# Changes to a minibinder against a DHHA1 domain protein

The target was a DHHA1 domain protein from Euryarchaeota.

Target sequence: MLAHHRSVIRGLLQYILETGVTELSHLQYIHTGDRFPDTIVGIGAGMALSKLNWKKPIMVLAAMVDEPDVTKVSMRTNEWALARGVDLQGALVEASAAVGGAGGGHRIAAGAFIPHDTEEEFIDGINRILTRQFASADTDNS

Starting binder sequence: QNLRNLTREEALRYLRRLYEEAIRFVEENGGDERLEELIEDYYEEYKEFIEEFDDPEDYISILNDFMMDLLYAIRRWLKRRQ

All structures and binding changes here were computed rather than measured, with outcomes reflecting how a structure prediction model scored each variant's interface.

## Step 1: E48T

E48T, in the binder's second helix, left predicted binding about the same. Glu48 had rested against target Leu2 and His5 and hydrogen-bonded to His5. Threonine kept the packing without the bond, suggesting that the bond contributed little. The starting design remained the baseline.

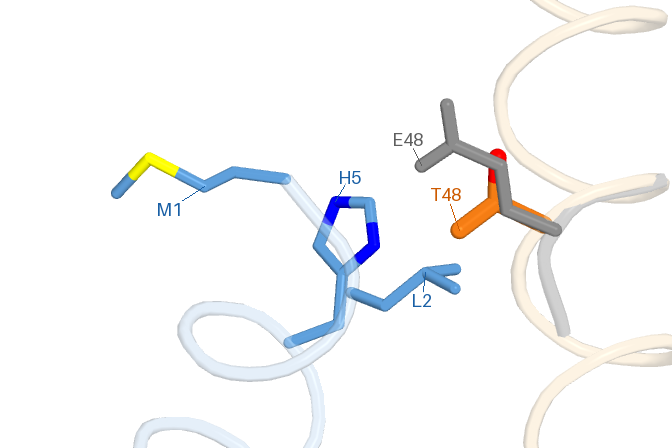
E48T near target Met1, Leu2 and His5, with the old side chain in gray, the new one in orange and target residues in blue. These views use one predicted model apiece and draw its polar contacts as dashes; the text counts only contacts that most of the models share.

## Step 2: Y72H

With Y72H, in the third helix, the modelled interaction got stronger. Tyr72 had lain against target Met64, Val70 and Phe113. Histidine preserved those contacts and added packing and a hydrogen bond with target Glu67. Its smaller, polar ring probably suited a spot where hydrophobic surface meets an acidic side chain. This variant became the baseline.

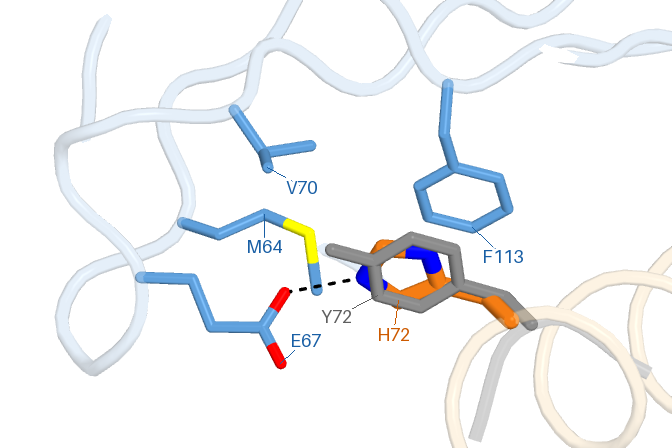
Y72H with target Met64, Glu67, Val70 and Phe113.

## Step 3: Q1E

Q1E was computed to be neutral. Neither glutamine nor glutamate at the binder's N-terminus held a lasting contact with the target, and the change was dropped.

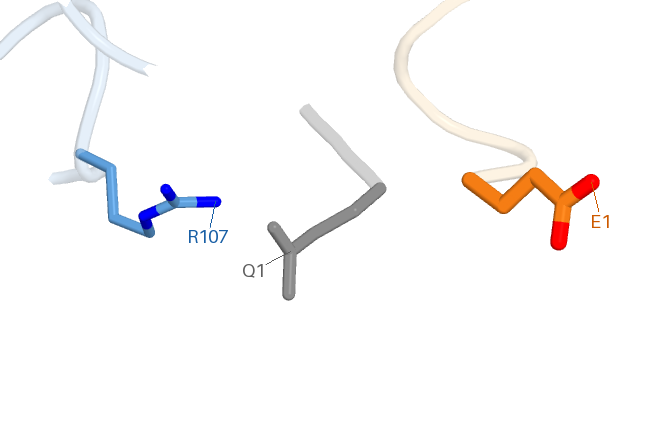
Q1E and target Arg107.

## Step 4: R76K

By the score, R76K was level with the baseline. The binder's Arg76, in the third helix, had formed salt bridges with target Glu67 and Asp69. Lysine kept only the Glu67 pairing, while binder Met68 picked up a contact with target Gly111. One salt bridge appeared sufficient here, but arginine stayed.

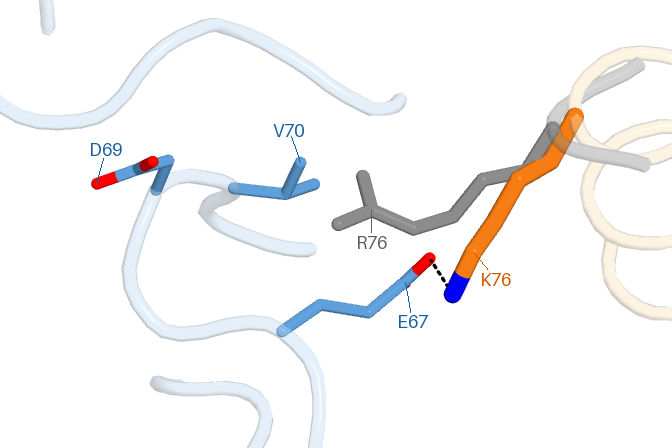
Binder change R76K beside target Glu67, Asp69 and Val70.

## Step 5: I60F

I60F made the design more likely to bind, by the model. Ile60, in the third helix, had only grazed target His106, whereas phenylalanine packed against both His106 and Ile108. The larger aromatic side chain plausibly filled space beside this target loop. Elsewhere, binder Met68 gained contact with target Gly111, and binder Glu52 lost a salt bridge to target Arg6. Phe60 joined His72 in the baseline.

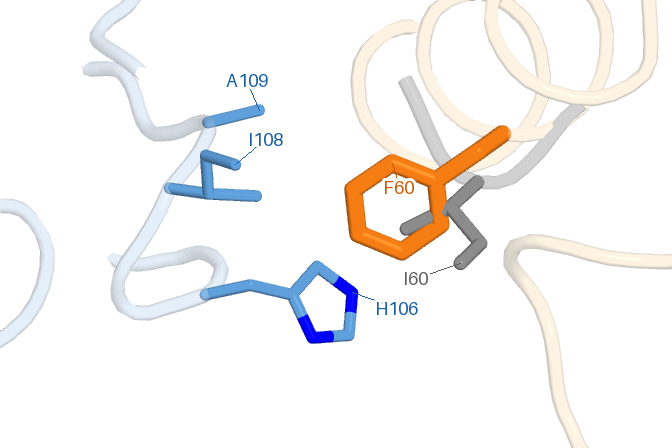
I60F with target His106, Ile108 and Ala109.

## Step 6: D69L

The D69L variant was expected to be a much weaker binder. The binder's Asp69, in the third helix, had formed a salt bridge with target Lys72 despite lying near the similarly charged target Asp38. Leucine removed both the attraction and the possible repulsion, and merely brushed target Thr39 and Phe113.

Other binder residues changed partners too. Asp65 paired with target Lys72, Asn64 hydrogen-bonded to target His106 and the Ala109 backbone, and Arg76 lost its bridge to target Asp69. The new bonds did not compensate, probably because a hydrophobic side chain fitted poorly between charged target residues. Aspartate was retained.

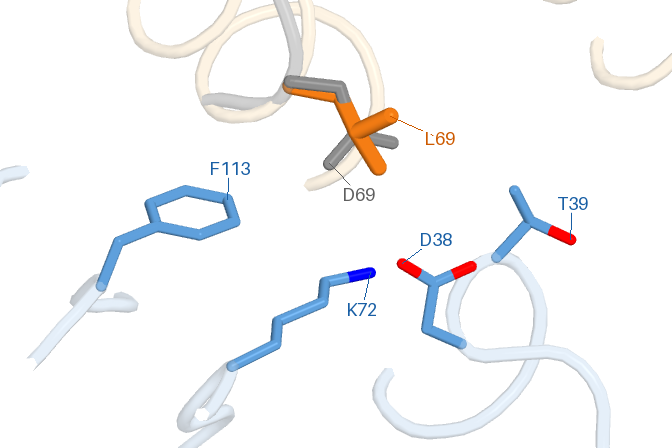
Binder change D69L among target Asp38, Thr39, Lys72 and Phe113.

## Step 7: E48S

E48S made no appreciable difference to the prediction. Serine, although much shorter and uncharged, hydrogen-bonded to target His5 as glutamate had. The baseline kept Glu48.

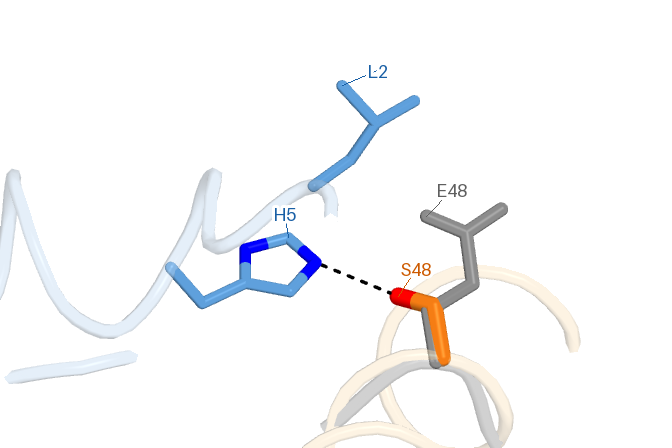
E48S near target Leu2 and His5.

## Step 8: M68V

The modelled interaction held steady with M68V. From the third helix, Met68 had stretched across target Gly103, Gly104, Gly111 and Phe113, while valine reached only the last two. Binder Asn64 gained a hydrogen bond to target His106 and binder Met67 met target Gly105, but binder His72 lost contact with target Met64. These shifts may have balanced out, and methionine stayed.

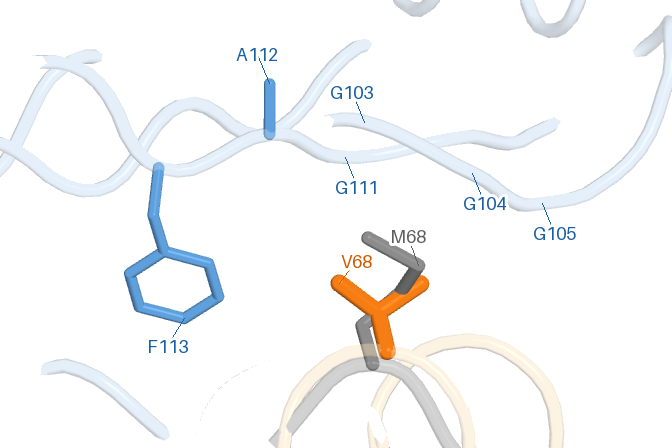
M68V with target Gly103, Gly104, Gly105, Gly111 and Phe113.

## Step 9: D41R

D41R scored about the same as the baseline. It reversed a charge in the second helix, but neither side chain consistently reached the target. It was not carried forward.

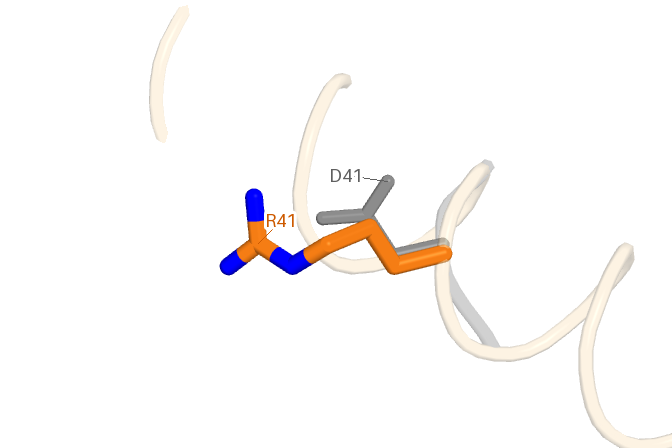
D41R, with no target residue close enough to be drawn.

## Step 10: N64V

After N64V, the design was about as likely to bind, by the model. Asn64, in the third helix, had touched target His106, and valine leaned on Ala109 instead. Binder Arg76 also lost its salt bridge to target Asp69. Trading one loop contact for another seemed to offer nothing, so asparagine remained.

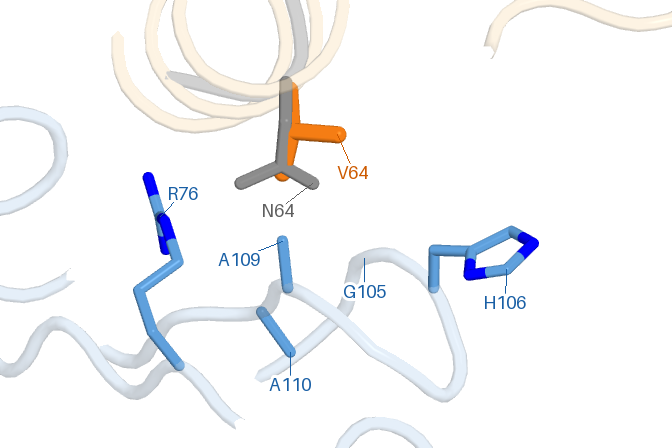
N64V with target Arg76, Gly105, His106, Ala109 and Ala110.

## Step 11: L38T

L38T was computed to be neither favorable nor unfavorable. This second-helix position had no persistent target contact as either leucine or threonine, and the baseline stood.

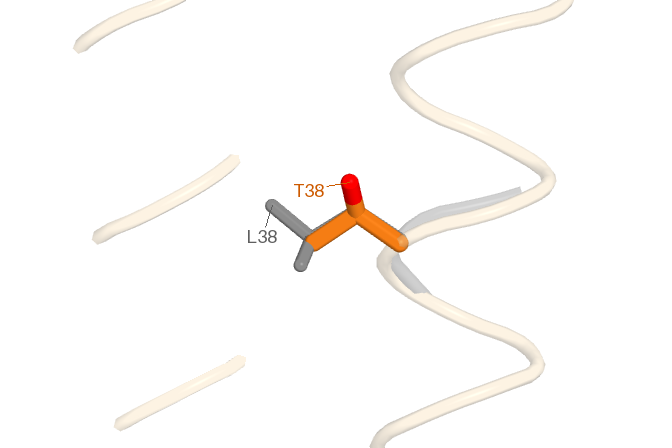
L38T, with no target residue near enough to appear.

## Step 12: R76K

R76K, now tried with Phe60 present, again left predicted binding essentially unchanged. Lysine kept the packing and salt bridge with target Glu67 and gave up the bridge to target Asp69, which once more looked dispensable. The binder kept Arg76.

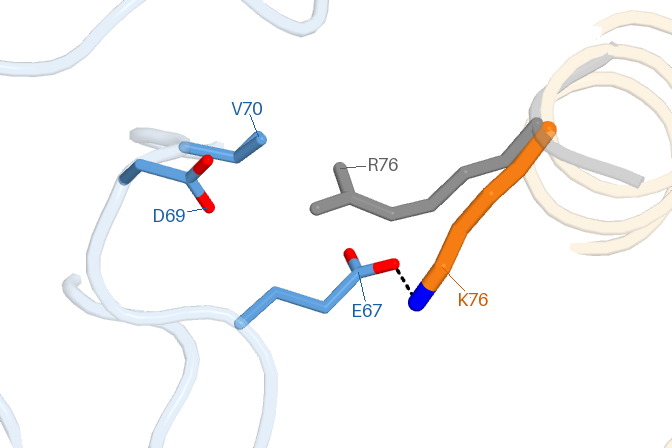
Binder change R76K with target Glu67, Asp69 and Val70.

## Step 13: E48D

By the score, E48D was comparable to the baseline. Aspartate preserved the charge but lost the hydrogen bond to target His5, making only glancing contact with that residue and target Met1. As with threonine, the missing bond had no evident cost. The change was not kept.

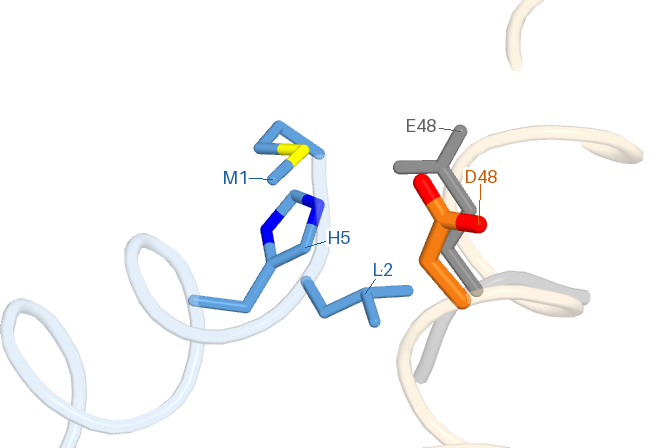
E48D near target Met1, Leu2 and His5.

## Step 14: Y46M

Y46M was computed to be unfavorable. Tyr46, in the second helix, had packed against target Thr39, which methionine scarcely reached. Binder Phe49 also lost Thr39 while gaining target Ile9, and binder Phe53 lost target Ile43. The rigid tyrosine ring may have both covered Thr39 and helped position the neighboring aromatics, which a flexible chain would do less well. Tyrosine stayed.

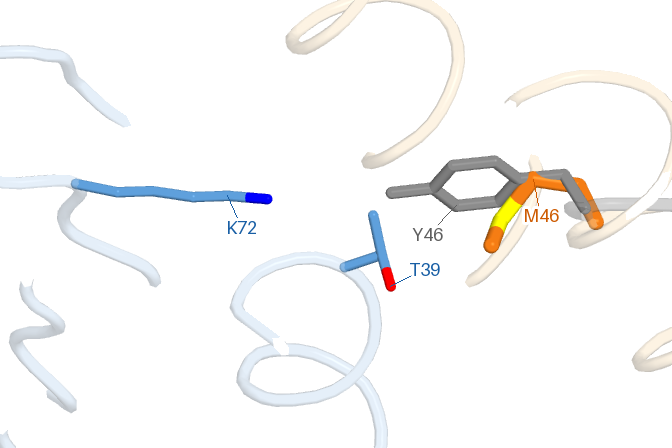
Y46M with target Thr39 and Lys72.

## Step 15: M68A

M68A had little effect on the modelled interaction. Alanine gave up methionine's contacts with target Gly103, Gly104 and Gly111 and only skimmed Phe113. Binder Phe53 also lost contact with target Ile43. The contacts did not explain this tolerance, but together with valine it suggested that a long side chain was unnecessary here. Met68 remained in the baseline.

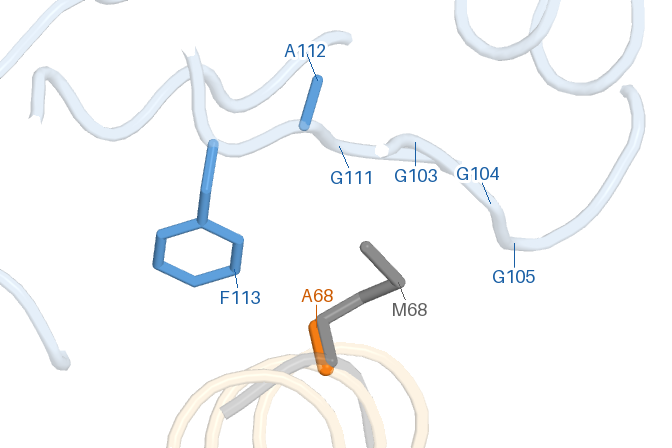
M68A with target Gly103, Gly104, Gly111 and Phe113.

## Step 16: E52D

The E52D variant was expected to bind about as well as the baseline. Glu52, at the end of the second helix, had packed on target His5 and hydrogen-bonded to the backbone of His5 and Arg6. Aspartate instead lay against Arg6 and formed a salt bridge with it. The two arrangements appeared interchangeable, and glutamate was kept.

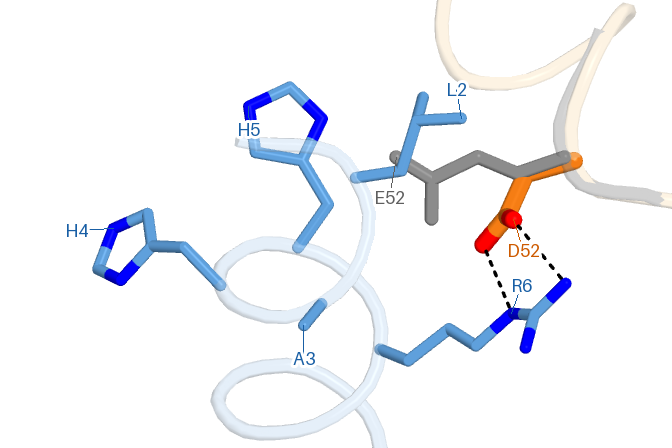
E52D beside target Leu2, Ala3, His4, His5 and Arg6.

## Step 17: E45Q

Predicted binding barely moved with E45Q. At this second-helix position, glutamine reproduced glutamate's packing and hydrogen bond with target Thr39, so the negative charge seemed unnecessary. The baseline was unchanged.

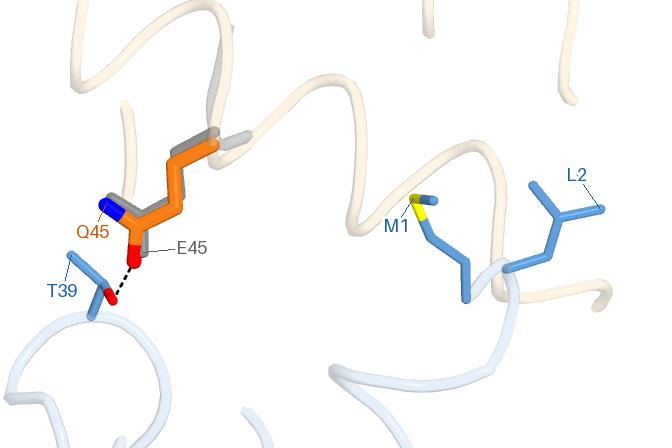
E45Q with target Met1, Leu2 and Thr39.

## Step 18: I62V

I62V was neither superior nor inferior by the score. Valine, one carbon smaller, still reached target Ile43 from the third helix, apparently preserving enough hydrophobic contact. Binder Arg76 lost its bridge to target Asp69, again without evident cost. Isoleucine was retained.

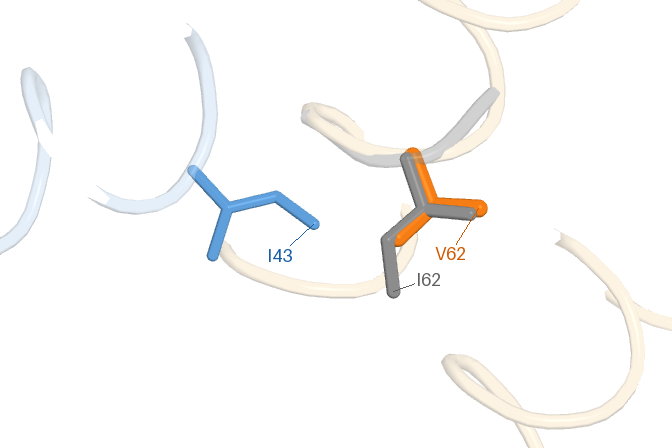
I62V against target Ile43.

## Step 19: S61W

With S61W, the modelled interaction got weaker. Ser61, in the third helix, had hydrogen-bonded to the target's Arg76. Tryptophan replaced that bond with packing against the same arginine and target Ala109, while binder Phe53 lost contact with target Ile43. That last loss also occurred in the neutral M68A variant, so the missing hydrogen bond or the bulky ring was a likelier cause. Serine stayed.

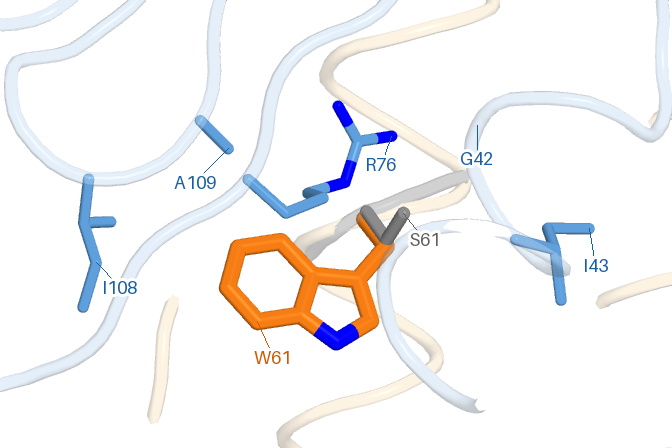
S61W among target Gly42, Ile43, Arg76, Ile108 and Ala109.

## The final design

The best design carried Y72H and I60F. It was far superior to the start by the score, and its interface was predicted with confidence.

Final binder sequence: QNLRNLTREEALRYLRRLYEEAIRFVEENGGDERLEELIEDYYEEYKEFIEEFDDPEDYFSILNDFMMDLLHAIRRWLKRRQ

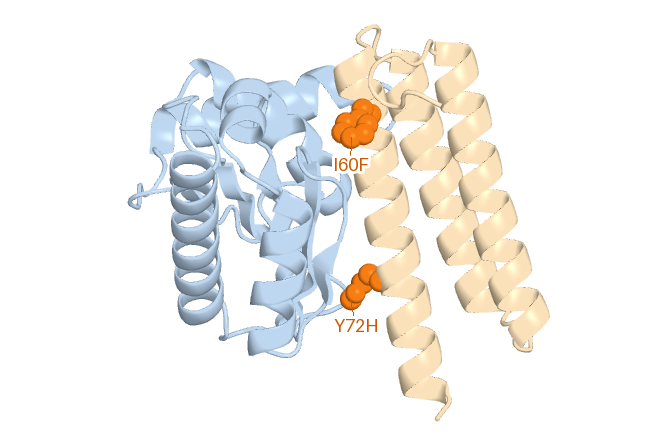
The final complex, with the target in pale blue, the binder in pale orange and the side chains that differ from the start as orange spheres.

## What this target wants from a binder

The predictions favored aromatic packing combined with well-placed polar groups. On the binder's third helix, they preferred phenylalanine at 60 against target His106 and Ile108, and histidine at 72 to touch target Met64, Val70 and Phe113 while bonding to Glu67. They also favored keeping aspartate at 69 opposite target Lys72, a small hydrogen-bonding serine at 61 opposite target Arg76, and the tyrosine ring at 46 against target Thr39.

Binder Phe49 and Phe53 covered the hydrophobic patch around target Ile43, and binder Asp65 paired with target Arg76. None of the three was changed, so their importance was inferred from contacts alone.

The model accepted either arginine or lysine at binder position 76, either acid at 52, glutamine at 45, valine at 62 and 64, and smaller side chains at 48 and 68. Changes at 1, 38 and 41, which had no lasting target contact, offered no predicted gain. The predictions argued against a bulky ring at 61, a flexible replacement for the ring at 46 and, most strongly, a hydrophobic residue in place of the binder's Asp69.